Mutating a minibinder against a phosphotransferase system EIIB protein

The target was the phosphotransferase system EIIB component type 2/3 domain-containing protein from Erysipelotrichaceae.

Target sequence: MKKIILLCIHGMSAHLIAQKLQEALPETEIISMGIEQLAINDEISQILLAPQIRYCENELKNTYPNILIQVISMDNYASMDVMGIIEECKI

Starting binder sequence: SFSILEKVLILFIKALEKILRELKGLSEEKLKEIIKMLIEFFEAMIFDIIEKEEEGELDEEGEEKSLEIYEKGFDNFVKLVIEENQ

The predicted pose of the binder on its target:
Amino acid sequence: MKKIILLCIHGMSAHLIAQKLQEALPETEIISMGIEQLAINDEISQILLAPQIRYCENELKNTYPNILIQVISMDNYASMDVMGIIEECKI
Amino acid sequence: SFSILEKVLILFIKALEKILRELKGLSEEKLKEIIKMLIEFFEAMIFDIIEKEEEGELDEEGEEKSLEIYEKGFDNFVKLVIEENQ
């Protein structure tokens, strides 16, 4: 089963977007969390970054070279455009 | 006319008012969680405004496009939260 983490500052605002993503991707597990609670295991294939924590992108790519790290654009994040997020982040 | 920050603050306040009006029966703990989610969502929009302003992208057209996106975001947030808690 594919697992994707949606990461934001505190894990609060990403919850609603993760819920809509989960509805669109019933065979994928979507997990939201805050940056300080980031927990990675072998099942995680992708991490999506909320736009306000895009500064973490390079560090995460260096730390987890086998995980796809994608930043969600503010336009898609603010509008909660699930299909736009799927396309932009190559899900 | 209002600045983009004032307009987004007005959108935030309207979203908060709708949540408080529609979800009167929620526990204080659950309502606090929803408000924290809304605040973090609002913070993301503020960071976007700051970045666009620094890059010179908030001319009249850019401001209008951004506000349409933020308004849609608050509307979707409110709808989703109300649906989950009624």

All structures and effects described here were computed rather than measured, with each effect obtained by comparing predicted interfaces.

The first mutant combined F41I and V78I. F41, in the binder's second helix, lay against the target's S13, Y77, A78 and M80, while V78, in the third helix, had no regular partner. The predicted effect was negative, and the starting sequence remained the working design. The mutant could not be placed reliably on the target, and neither mutation could be blamed individually.

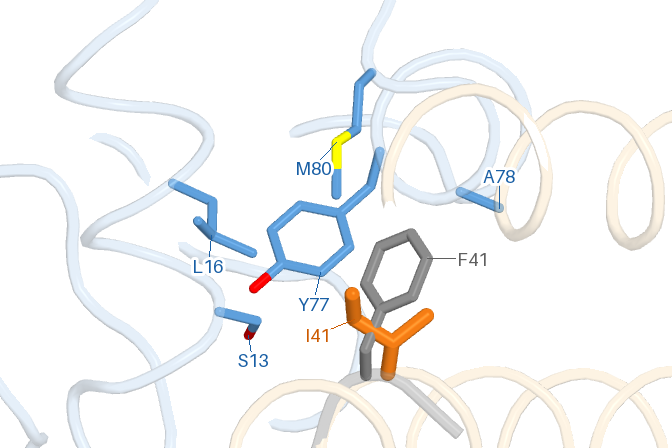
F41I beside the target's S13, L16, Y77, A78 and M80, with the old side chain gray, the new one orange and target residues blue. Only one of the repeated predictions is pictured each time, with dashes for its possible hydrogen bonds; a bond that most other predictions lack is treated as absent in the text.

F41I was next paired with E84D, which shortened a glutamate in the third helix that only grazed the target's H15, L16 and Q19. This pair had a strongly negative predicted effect. The binding mode was again uncertain, leaving no contacts from which to infer a cause.

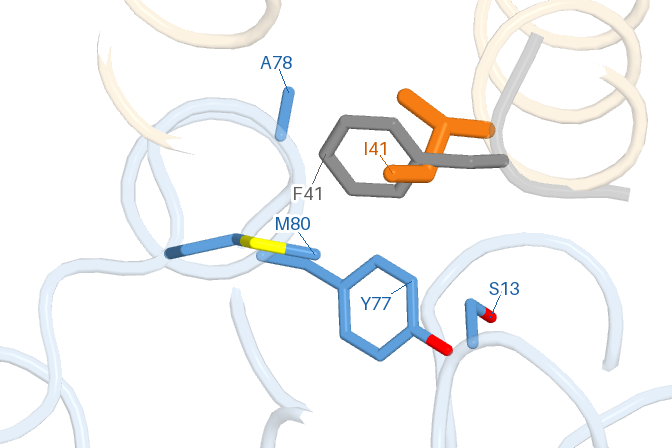
F41I with the target's S13, Y77, A78 and M80.

Another mutant joined E84R to G73H, at a third-helix glycine that lay just within reach of the target's A78, S79 and M80. The predicted effect was large and negative, with no dependable placement of the binder. Histidine may have crowded a close approach between the chains, although the charge reversal at binder position 84 could also have been responsible.

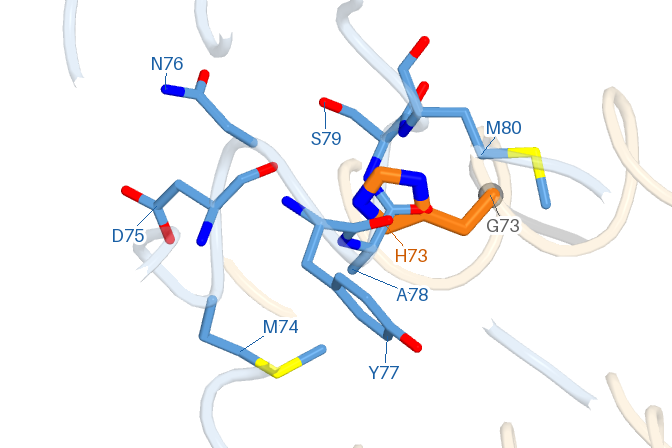
G73H, laid onto the earlier design's pose, near target residues M74 through M80.

A44V enlarged an alanine in the second helix that rested on the target's Y77. The predicted effect was positive, and this mutant became the working design. Valine kept Y77 and also reached the target's M74, suggesting that its extra methyl groups filled nonpolar space that alanine had left empty.

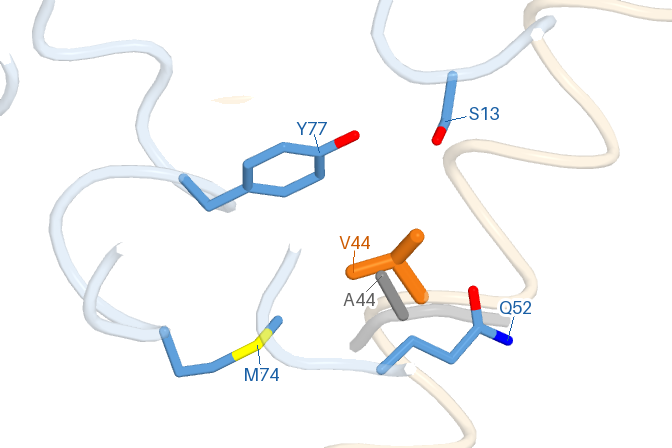
A44V among the target's S13, Q52, M74 and Y77.

E43V replaced the neighboring glutamate, which brushed the target's H10 and Q52. Here the predicted effect was negative, and the glutamate stayed. Valine found no consistent partner. A short nonpolar side chain probably suited this polar edge less well, though such faint contacts explained little.

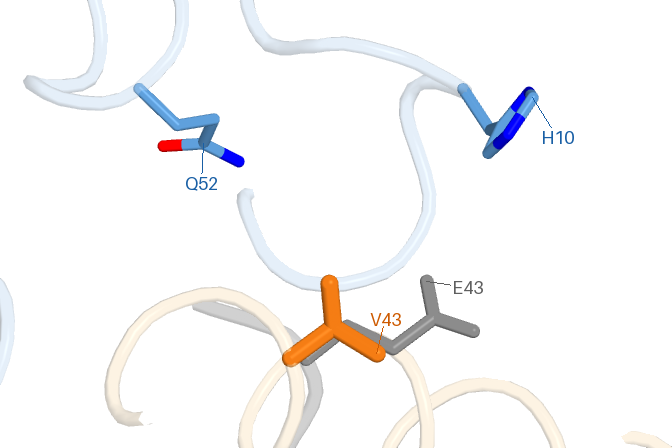
E43V near the target's H10 and Q52.

F41I was then made alone in the working design, where F41 lay on the target's A78 and M80. Its predicted effect was positive, and it was carried forward. Isoleucine retained only M80, but the binder's E33 gained the target's M12, V44 gained A78, and F47 gained M74. The binder's M37 and N76 lost contact with the target's H15 and M80, respectively, and E40 lost a hydrogen bond to the H10 backbone.

The smaller side chain may have let the helix settle differently. Both earlier F41I mutants had contained A44 and a second mutation, so either difference could account for the contrast.

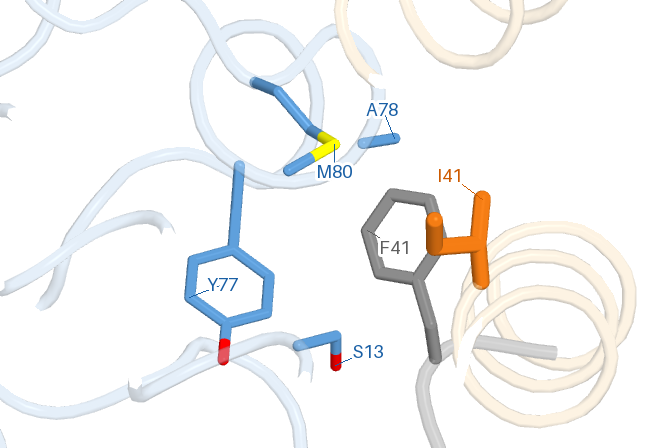
F41I with the target's S13, Y77, A78 and M80.

E40A and E51L together replaced glutamates in the second helix. E40 touched the target's G11 and hydrogen-bonded to S13 and to the backbone of M12 and S13, while E51 formed a salt bridge with the target's R54. A strongly negative predicted effect followed, and the binder had no well-defined position. Neither new side chain could supply those polar interactions, a likely cause, but the two losses were not separated.

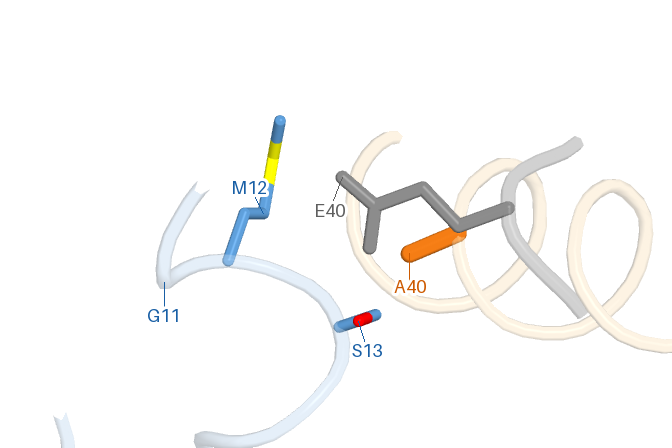
E40A beside the target's G11, M12 and S13.

V44T was combined with K72Q. The binder's V44 sat against the target's M74, Y77 and A78, and K72, in the third helix, touched S79 and formed a salt bridge with D81. The predicted effect was sharply negative, and no trustworthy complex emerged. Threonine resembles valine in shape but would bring a hydroxyl into a largely nonpolar patch, while glutamine lacks lysine's charge. Either could have been costly.

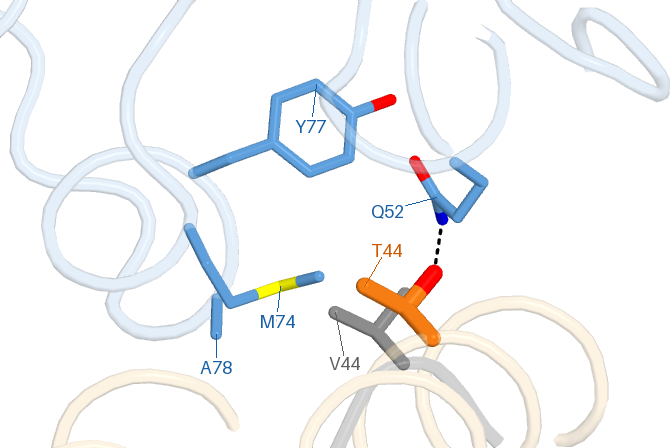
V44T among the target's Q52, M74, Y77 and A78.

E83L changed a third-helix glutamate in marginal contact with the target's K20. The result was a large negative predicted effect. Leucine made no lasting contact, although the binder's E84 gained a hydrogen bond to the target's Q19. Removing a negative charge near K20 may have mattered, but the contacts did not account for the size of the effect.

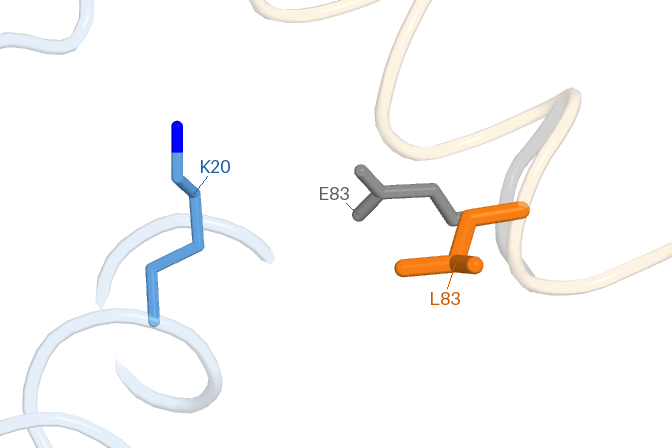
E83L near the target's K20.

F77L removed an aromatic ring in the third helix that lay against the target's L16 and M80. The predicted effect proved negative, so phenylalanine was retained. Leucine held M80 but lost L16, apparently being too small to span both hydrophobic side chains.

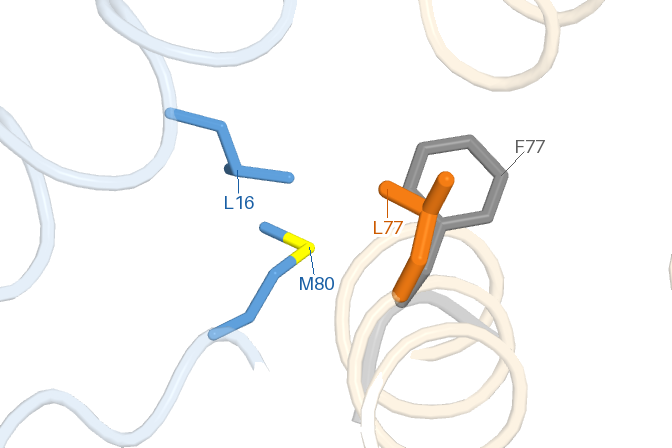
F77L with the target's L16 and M80.

S3T altered a loop residue near the binder's N-terminus that had no regular contact with the target. The predicted effect was neutral, and the mutation was not adopted. Threonine likewise stayed off the interface. A hydrogen bond appeared between the binder's E84 and the target's Q19, without evident benefit.

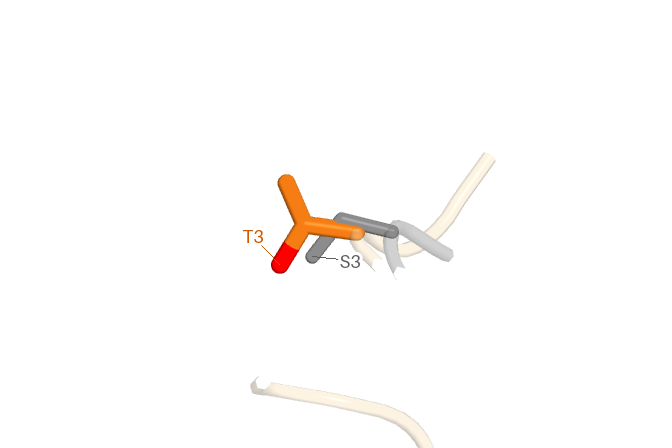
S3T, with no target residue close enough to be drawn.

M37I replaced a methionine in the second helix that nestled against the target's M12, S13 and L16. Its predicted effect was strongly negative, and the arrangement of the chains became uncertain. Both residues are hydrophobic, so shape was the likelier cause: isoleucine branches close to the backbone and lacks methionine's flexible reach.

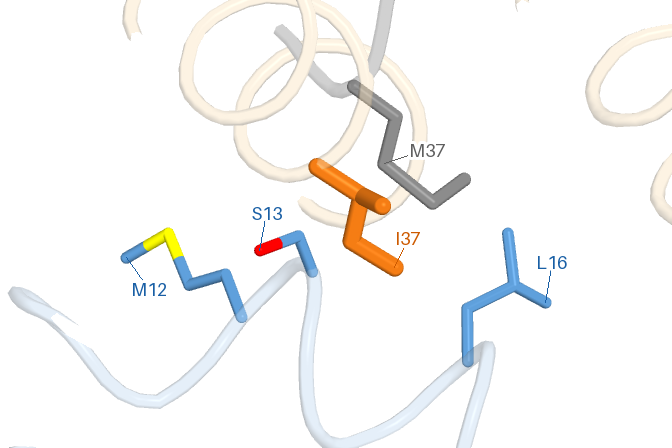
M37I beside the target's M12, S13 and L16.

D48W put tryptophan in place of a second-helix aspartate that touched the target's M74. The predicted effect was markedly negative, and the mutant could not be docked with any certainty. Although a ring can pair well with methionine, there may have been no room here for one so large.

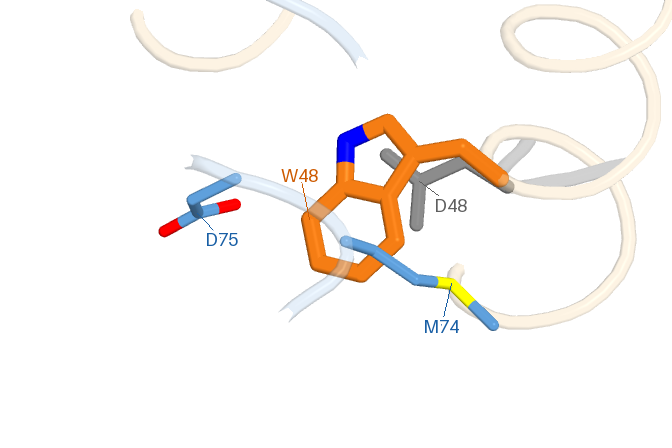
D48W near the target's M74 and D75.

E84D was then introduced by itself, at a point when the glutamate only skimmed the target's L16 and Q19. The predicted effect was positive, and the mutant took over as the working design. Aspartate formed a hydrogen bond with Q19 and a salt bridge with the target's K20, probably because the shorter side chain held its charge in a better place. Its earlier pairing with F41I had lacked V44, which suggested that the benefit depended on the rest of the interface.

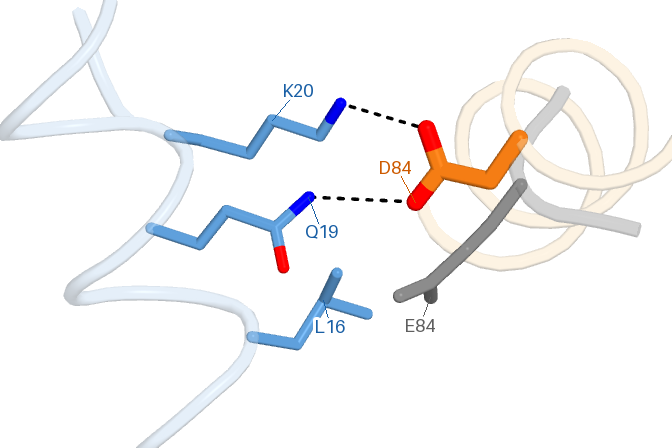
E84D with the target's L16, Q19 and K20.

I39K and M45V were made together in the second helix, where I39 had no consistent target partner and M45 lightly touched the target's A78. Their joint predicted effect was large and negative. Neither new residue engaged the target. The binder's V44 lost the target's M74, F77 lost M80, and D84 lost its hydrogen bond to Q19. The target's D75 gained a salt bridge with the binder's K52 but also came near the like-charged D48. Such scattered changes suggested a shift of the helices, attributable to neither mutation alone.

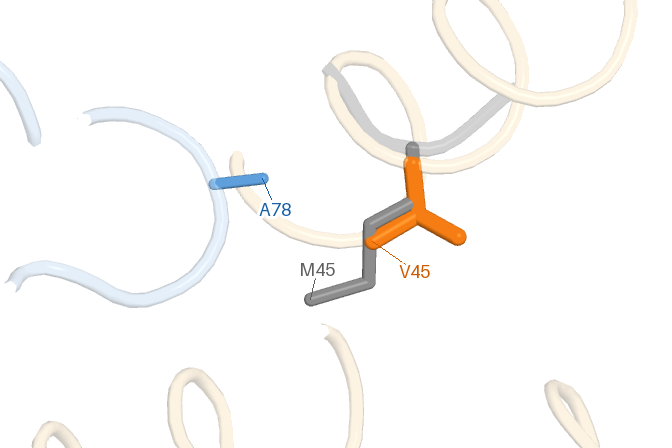
M45V near the target's A78.

E33Q was paired with L80F. The binder's E33, in the second helix, lay on the target's M12, and its L80, in the third, lay on L16 and K20. The predicted effect was positive, and both mutations entered the working design. Glutamine kept M12. Phenylalanine kept L16 and K20 and extended to the target's M80 and V82, while the binder's N76 gained a hydrogen bond to the M80 backbone. The ring's wider hydrophobic coverage was a plausible reason, though removing a charge beside M12 may also have contributed.

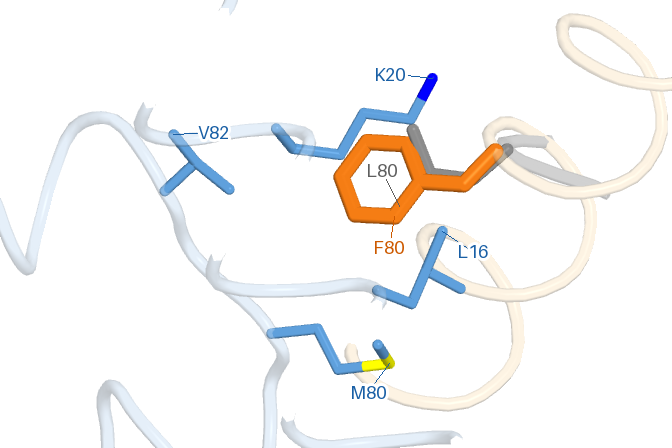
L80F among the target's L16, K20, M80 and V82.

I69N substituted a polar residue for a third-helix isoleucine resting on the target's D75, A78 and S79. The predicted effect was negligible, and isoleucine was kept. Asparagine still touched D75 and hydrogen-bonded to its backbone but lost A78 and S79, so the new bond may have roughly offset the lost packing.

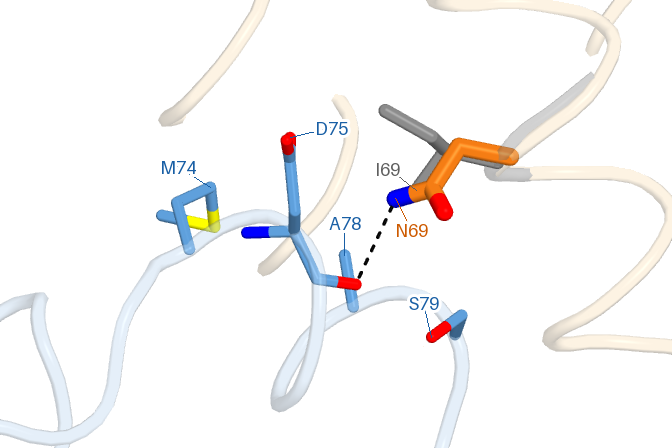
I69N near the target's M74, D75, A78 and S79.

The best design overall carried E33Q, F41I, A44V, L80F and E84D. Its interface was modelled with confidence, and the predicted effect relative to the start was strongly positive.

Final binder sequence: SFSILEKVLILFIKALEKILRELKGLSEEKLKQIIKMLIEIFEVMIFDIIEKEEEGELDEEGEEKSLEIYEKGFDNFVKFVIEDNQ

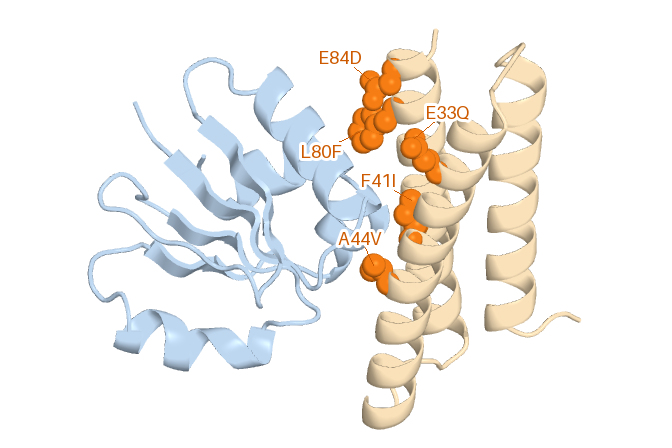
The final complex, with the target pale blue, the binder pale orange and side chains that differ from the start as orange spheres.

For this target, the predictions favored a closely fitted hydrophobic center supplied by the binder's second and third helices. They preferred flexible methionine at binder position 37 against the target's M12, S13 and L16, and valine at 44 against M74, Y77 and A78. With that valine present, isoleucine at 41 suited the target's M80. Phenylalanine at binder position 77 bridged L16 and M80, and another at 80, introduced together with Q33, extended the patch to V82.

Around this center, the predictions favored matched polar groups. The binder's E40 hydrogen-bonded to the target's M12 backbone and S13, E51 paired with R54, and K72 paired with D81, although each was changed only alongside another mutation. Acidic residues at binder positions 83 and 84 met the target's K20, with aspartate at 84 also reaching Q19. Position 69 accepted either isoleucine or asparagine.

The predictions disfavored isoleucine at binder position 37, tryptophan at 48, leucine at 77, and nonpolar replacements for the peripheral glutamates at 43 and 83. They also argued against dismissing a mutation after one pairing, since F41I and E84D were predicted to be harmful together in the starting binder but helpful in turn once V44 was in place.